# Reshaping a minibinder for a Cytophagales 5'(3')-deoxyribonucleotidase

A histidine in a loop, flanked in sequence by a nearby glutamate, marks this site on a 5'(3')-deoxyribonucleotidase from Cytophagales. Around it lie two more histidines and a helix bearing both charged and nonpolar side chains.

Target: MLRKENVMKKRIAIDMDEVMADTLEALIDRYQNDFNIEIDRTDMEGWHLEDYVDPEHKQKILNYMMQRGFFENLPLIEGAQETIEKLHRDHEIFIVTAATQLPHSMEEKVKWLNKHFPYIGWRNMVMCGDKSIVIADYLIDDHAHNFDGFKGEGILFHSLHNAKETRYKRIYAWTEFEELLNSSLSHSIQT

Starting 94-residue binder: REYKRYTPEEAPATVADYLQQMYQNIDAIALTNPRFAARLRAEAERIQREHGNTQEAVNQLLDLLESIDDGMFDSLHYGVDVEASMEERARRRQ

Nothing here is measured: all structures and binding effects are computed predictions. Each step mutates the binder and is compared with the current lead, initially the starting design.

## Step 1: Asp70Glu

Problem: Does Asp70Glu weaken predicted binding?

Solution: Yes, it does. Asp70, on binder helix 3, forms a salt bridge with target Lys58, whereas glutamate finds no steady partner. The charge is unchanged, so the extra methylene probably misplaces the carboxylate.

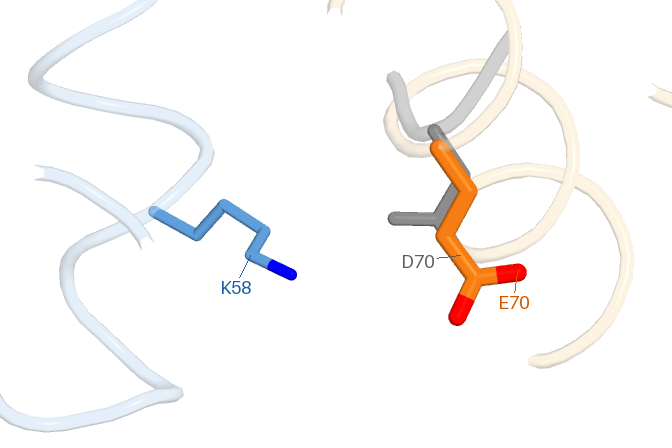
Asp70Glu beside target Lys58, with the old side chain gray, the new one orange and target residues blue. These views use one predicted model apiece and draw its polar contacts as dashes; the text counts only contacts that most of the models share.

## Step 2: Val58Ala

Problem: Is modelled binding diminished in the Val58Ala variant?

Solution: No, it is essentially undiminished. Neither side chain at this helix 3 position holds a steady contact with the target. Elsewhere, binder Gln24 settles against target Met66 without evident benefit.

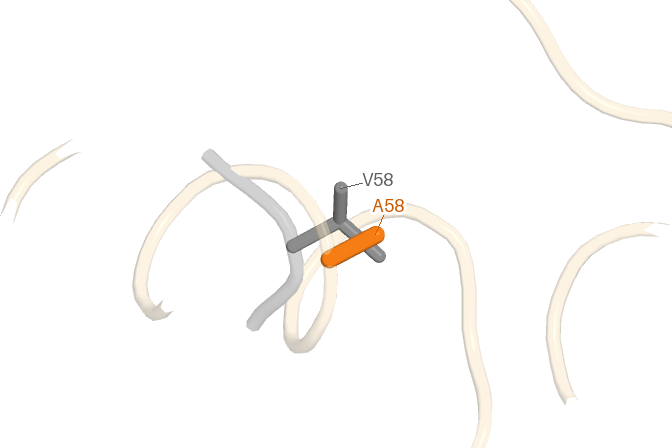
Val58Ala, with no target residue near enough to draw.

## Step 3: Phe73Lys

Problem: Does Phe73Lys improve predicted binding, or is it a liability?

Solution: It's a severe liability. The helix 3 phenylalanine nestles among target Glu50, Lys58, Ile61 and Leu62; with lysine, the binder cannot be placed reliably. A flexible, charged chain is presumably a poor substitute for a broad nonpolar ring.

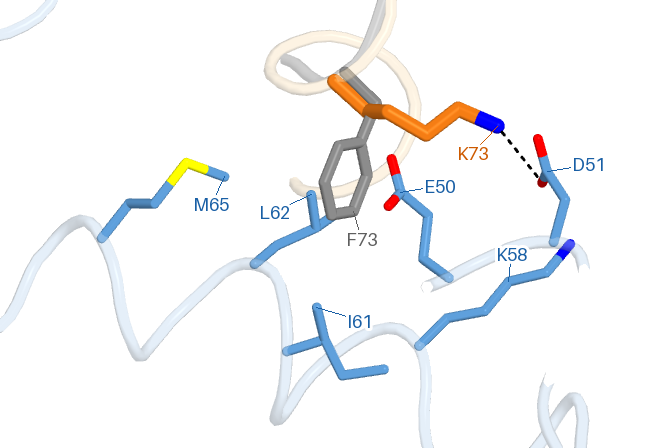
Phe73Lys amid target Glu50, Lys58, Ile61 and Leu62.

## Step 4: Leu76Thr

Problem: My budget covers only predicted improvements. Does Leu76Thr qualify?

Solution: It doesn't; computed binding drops sharply. Leu76, on helix 3, rests against target Met65, Gln101 and Leu102, and the variant yields no trustworthy arrangement. Shorter, polar and branched near the backbone, threonine probably cannot fill that space.

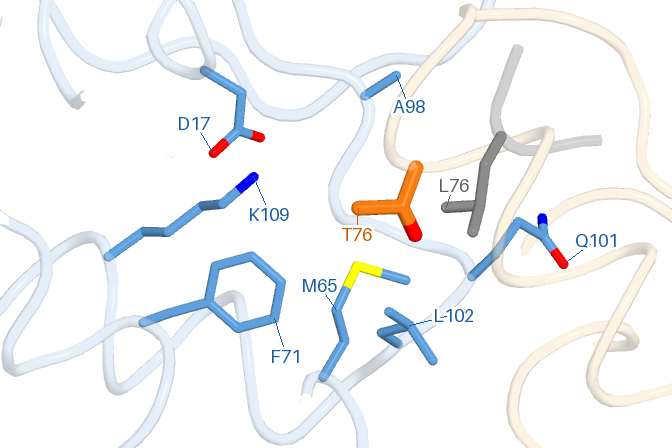
Leu76Thr near target Met65, Gln101 and Leu102.

## Step 5: Gln21Ser

Problem: I need predicted binding at least as good as the current lead's. Does Gln21Ser clear that bar?

Solution: Yes, it roughly matches it. On helix 1, serine preserves both glutamine's packing against target Gln59 and its hydrogen bond to target Asn63, so a small polar group seems sufficient. Binder Arg1 also meets target Pro55.

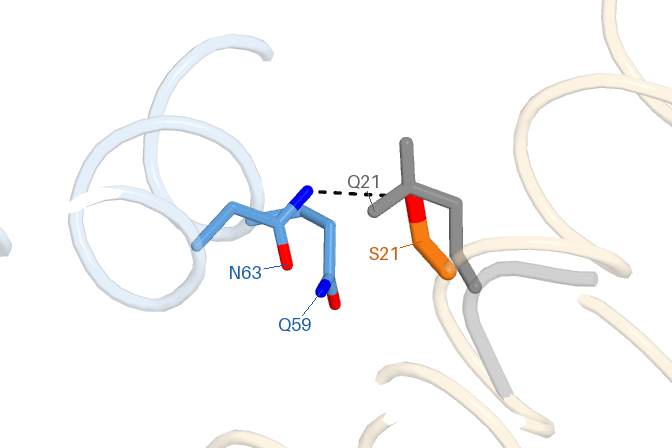
Gln21Ser facing target Gln59 and Asn63.

## Step 6: Leu31Phe

Problem: Does Leu31Phe weaken modelled binding?

Solution: No, it looks unaffected. The larger helix 1 side chain keeps leucine's contact with target Pro103 and reaches target Met106. Binder Leu76 meanwhile loses target Met65, which may offset the gain.

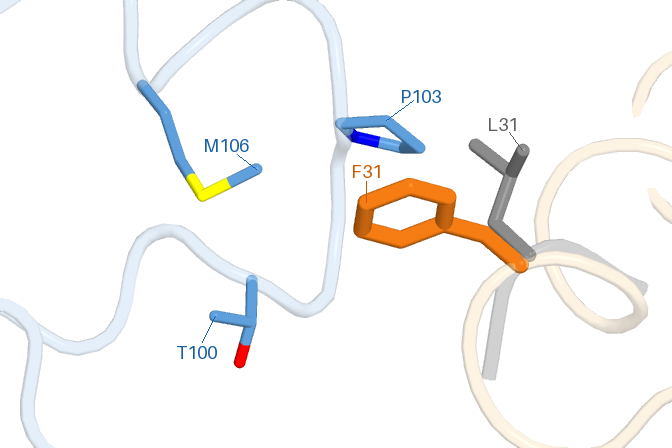
Leu31Phe by target Pro103 and Met106.

## Step 7: Phe73Trp

Problem: Is predicted binding diminished in the Phe73Trp variant?

Solution: Yes, diminished. Tryptophan retains phenylalanine's partners and adds target Met65, but the backbone hydrogen bond between binder Tyr78 and target His145 disappears. The bulkier ring may nudge the end of helix 3 out of position.

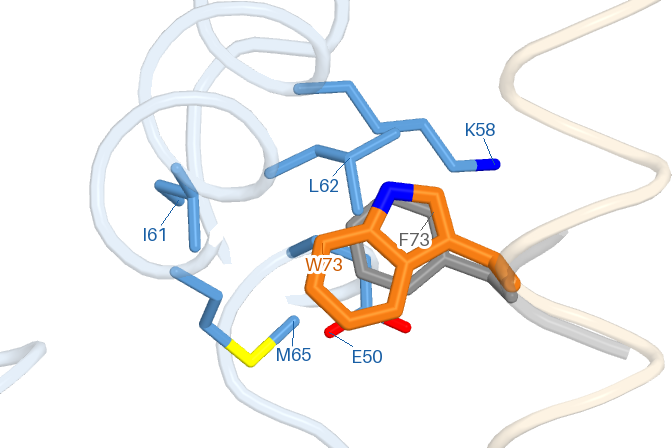
Phe73Trp among target Glu50, Lys58, Ile61, Leu62 and Met65.

## Step 8: Tyr18Glu/Leu65Tyr/Leu76Thr

Problem: Does Tyr18Glu/Leu65Tyr/Leu76Thr improve computed binding, or is it a liability?

Solution: It's a major liability, and no dependable complex emerges. In the current lead, Tyr18 on helix 1 grazes target Gln59, and Leu65 on helix 3 leans on it. Leu76Thr alone is similarly disruptive, so the other mutations' effects remain unknown.

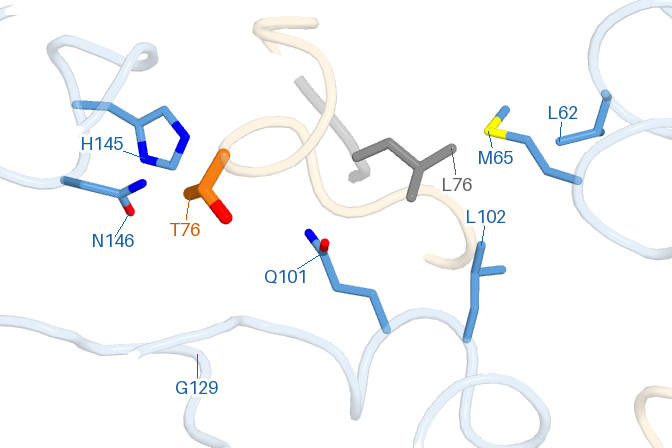
Leu76Thr, with the variant laid onto the earlier pose, near target Met65, Gln101 and Leu102.

## Step 9: Asp70Glu/Phe73Ile/Tyr78Phe

Problem: I can fund only predicted gains. Does Asp70Glu/Phe73Ile/Tyr78Phe qualify?

Solution: It doesn't; modelled binding falls steeply. Along helix 3, Glu70 again lacks the salt bridge, Ile73 misses target Ile61, and Phe78 only brushes target His145, losing the backbone hydrogen bond. Binder His77 also loses its backbone bond to target His143. Asp70Glu hurts alone, but the further damage cannot be apportioned.

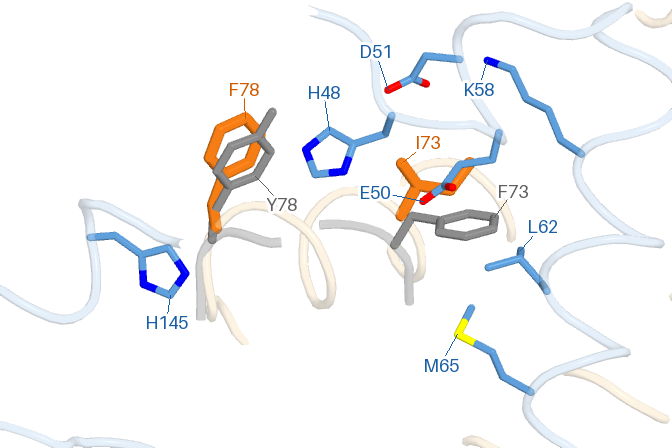
Phe73Ile and Tyr78Phe with target Glu50, Lys58, Leu62 and His145.

## Step 10: Leu65Lys

Problem: Does Leu65Lys at least equal the current lead in predicted binding?

Solution: Yes, they are about level. Lysine replaces leucine's packing on target Gln59 with a hydrogen bond, while the binder shifts and its Asp69 leaves that glutamine. A polar partner can apparently serve here too.

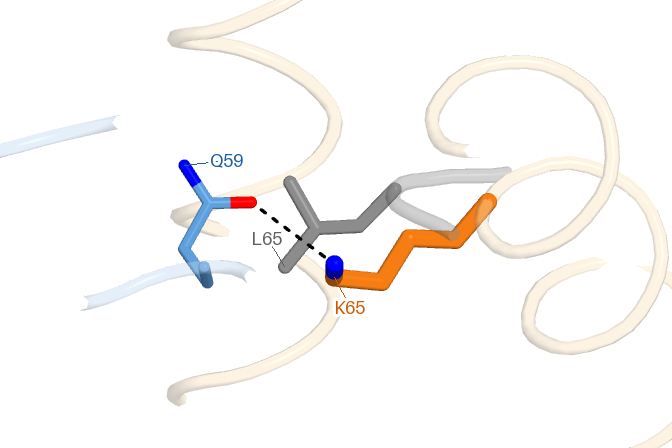
Leu65Lys beside target Gln59.

## Step 11: Gln21Lys/Leu65Tyr/Asp70Lys

Problem: Does Gln21Lys/Leu65Tyr/Asp70Lys weaken computed binding?

Solution: Yes, it does. Lys21 loses the bond to target Asn63 and merely skims target Glu56 and Gln59, while Tyr65 and Lys70 lose steady contact. Binder Asp69 leaves target Gln59 to take over the Lys58 salt bridge, and binder Leu76 loses target Met65. Charge reversal near target Lys58 plausibly contributes, though no mutation is isolated.

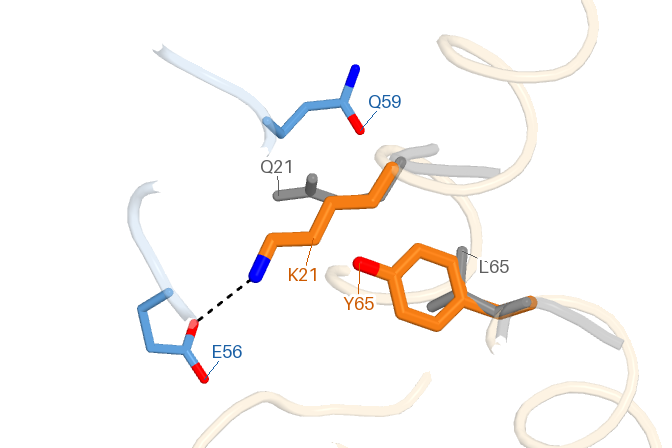
Gln21Lys and Leu65Tyr near target Glu56 and Gln59, with the old binder laid onto the new pose.

## Step 12: Phe73Leu/Ser75Thr/Leu76Val

Problem: Is predicted binding diminished in the Phe73Leu/Ser75Thr/Leu76Val variant?

Solution: Yes, greatly. Leu73 misses target Lys58 and Ile61. Thr75, also on helix 3, packs against target Gln101 without serine's backbone hydrogen bond. Val76 loses leucine's partners and scarcely reaches target His143. Shrinking both nonpolar side chains probably leaves the interface underfilled, though individual effects are unresolved.

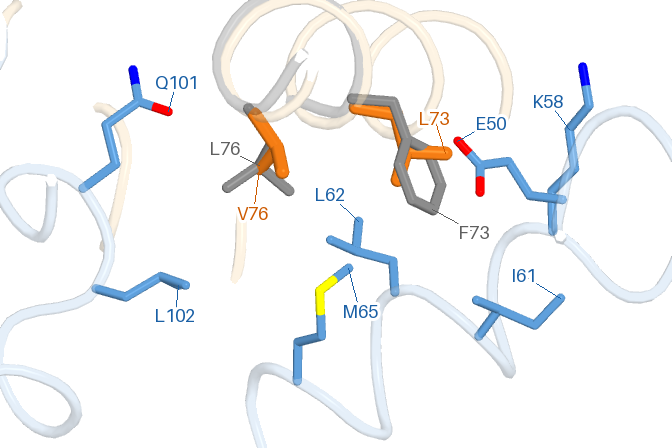
Phe73Leu and Leu76Val with target Glu50, Lys58, Ile61, Leu62, Met65, Gln101 and Leu102.

## Step 13: Leu65Arg/Asp70His/Tyr78Arg

Problem: Does Leu65Arg/Asp70His/Tyr78Arg improve modelled binding, or is it a liability?

Solution: It's a liability. Arg65 only grazes target Gln59, which binder Asp69 also leaves, and His70 forms no salt bridge. Arg78 keeps the backbone bond to target His145, so that bond does not require tyrosine. The missing salt bridge is a likely, unproven, contributor.

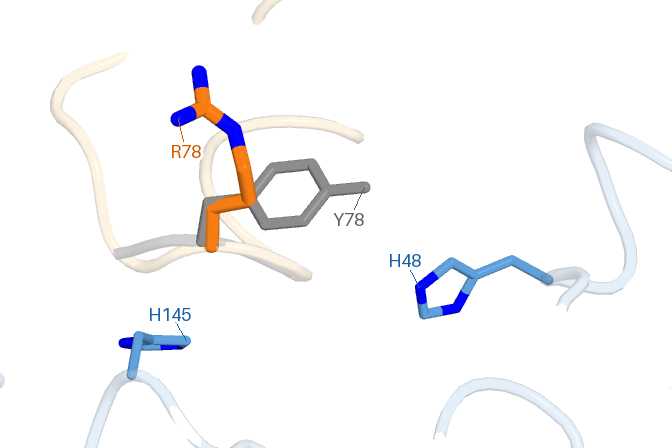
Tyr78Arg beside target His48 and His145.

## Step 14: Asp69Thr

Problem: I can pay only for predicted improvements. Does Asp69Thr qualify?

Solution: It qualifies; computed binding goes up. On helix 3, aspartate lies against target Gln59 and Leu62. Threonine packs against target Lys58 and Gln59 and hydrogen-bonds to the latter. Its pairing of methyl and hydroxyl seems to suit these long side chains with polar tips. This variant becomes the current lead.

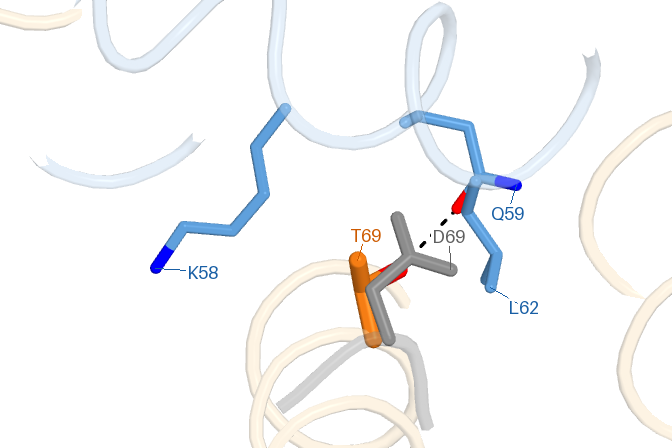
Asp69Thr with target Lys58, Gln59 and Leu62.

## Step 15: Thr14Val/Met22Ile/Ala28Val

Problem: Does Thr14Val/Met22Ile/Ala28Val at least equal the current lead, which carries Asp69Thr, in predicted binding?

Solution: Yes, and surpasses it, so all three helix 1 mutations are kept. Positions 14 and 22 have no steady target contact before or after. Ala28 brushes target Met66; valine also lightly touches target Gln101, Leu102 and Pro103. Binder Gln21 loses its bond to target Asn63. These contacts do not clearly explain the gain, and no single mutation can be credited.

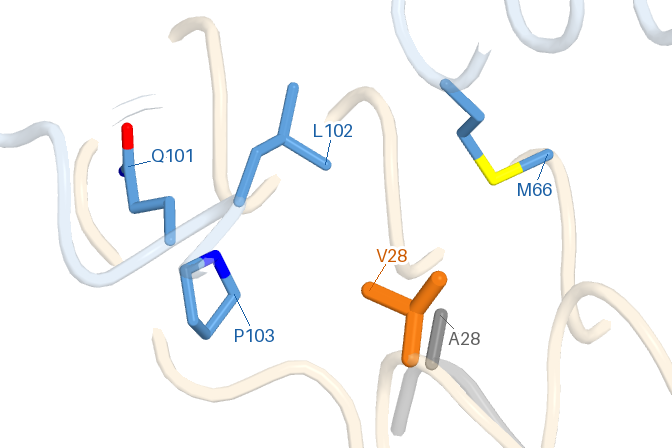
Ala28Val near target Met66, Gln101, Leu102 and Pro103.

## What the target asks of a binder

The best design, Thr14Val/Met22Ile/Ala28Val/Asp69Thr, has a confidently modelled interface and far better predicted binding than the start.

Final binder: REYKRYTPEEAPAVVADYLQQIYQNIDVIALTNPRFAARLRAEAERIQREHGNTQEAVNQLLDLLESITDGMFDSLHYGVDVEASMEERARRRQ

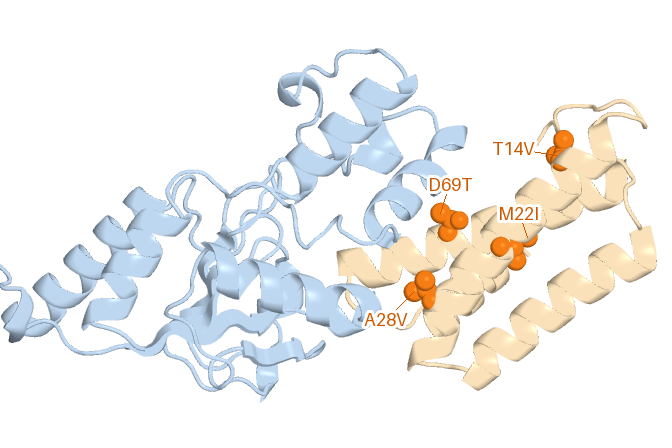
The final complex, with the target pale blue, the binder pale orange and mutated side chains as orange spheres.

The predictions favor an interface carried by binder helix 3. They prefer phenylalanine at 73, against target Glu50, Lys58, Ile61, Leu62 and Met65, and leucine at 76, against target Gln101 and Leu102. Position 70 suits a short acid paired with target Lys58, and 69 suits threonine bonded to target Gln59.

Binder His77, never mutated here, hydrogen-bonds to target His48 and Glu50. Backbone bonds involving binder residues 75, 77 and 78 engage target Gln101, His143 and His145, and appear worth preserving. The helix 1 trio Val14, Ile22 and Val28 helps as a group, while binder positions 21, 31, 58 and 65 each tolerate a substitution.

The predictions argue against charge or a change of size at 73, shorter branched side chains at 76, and lengthening or removing the acid at 70.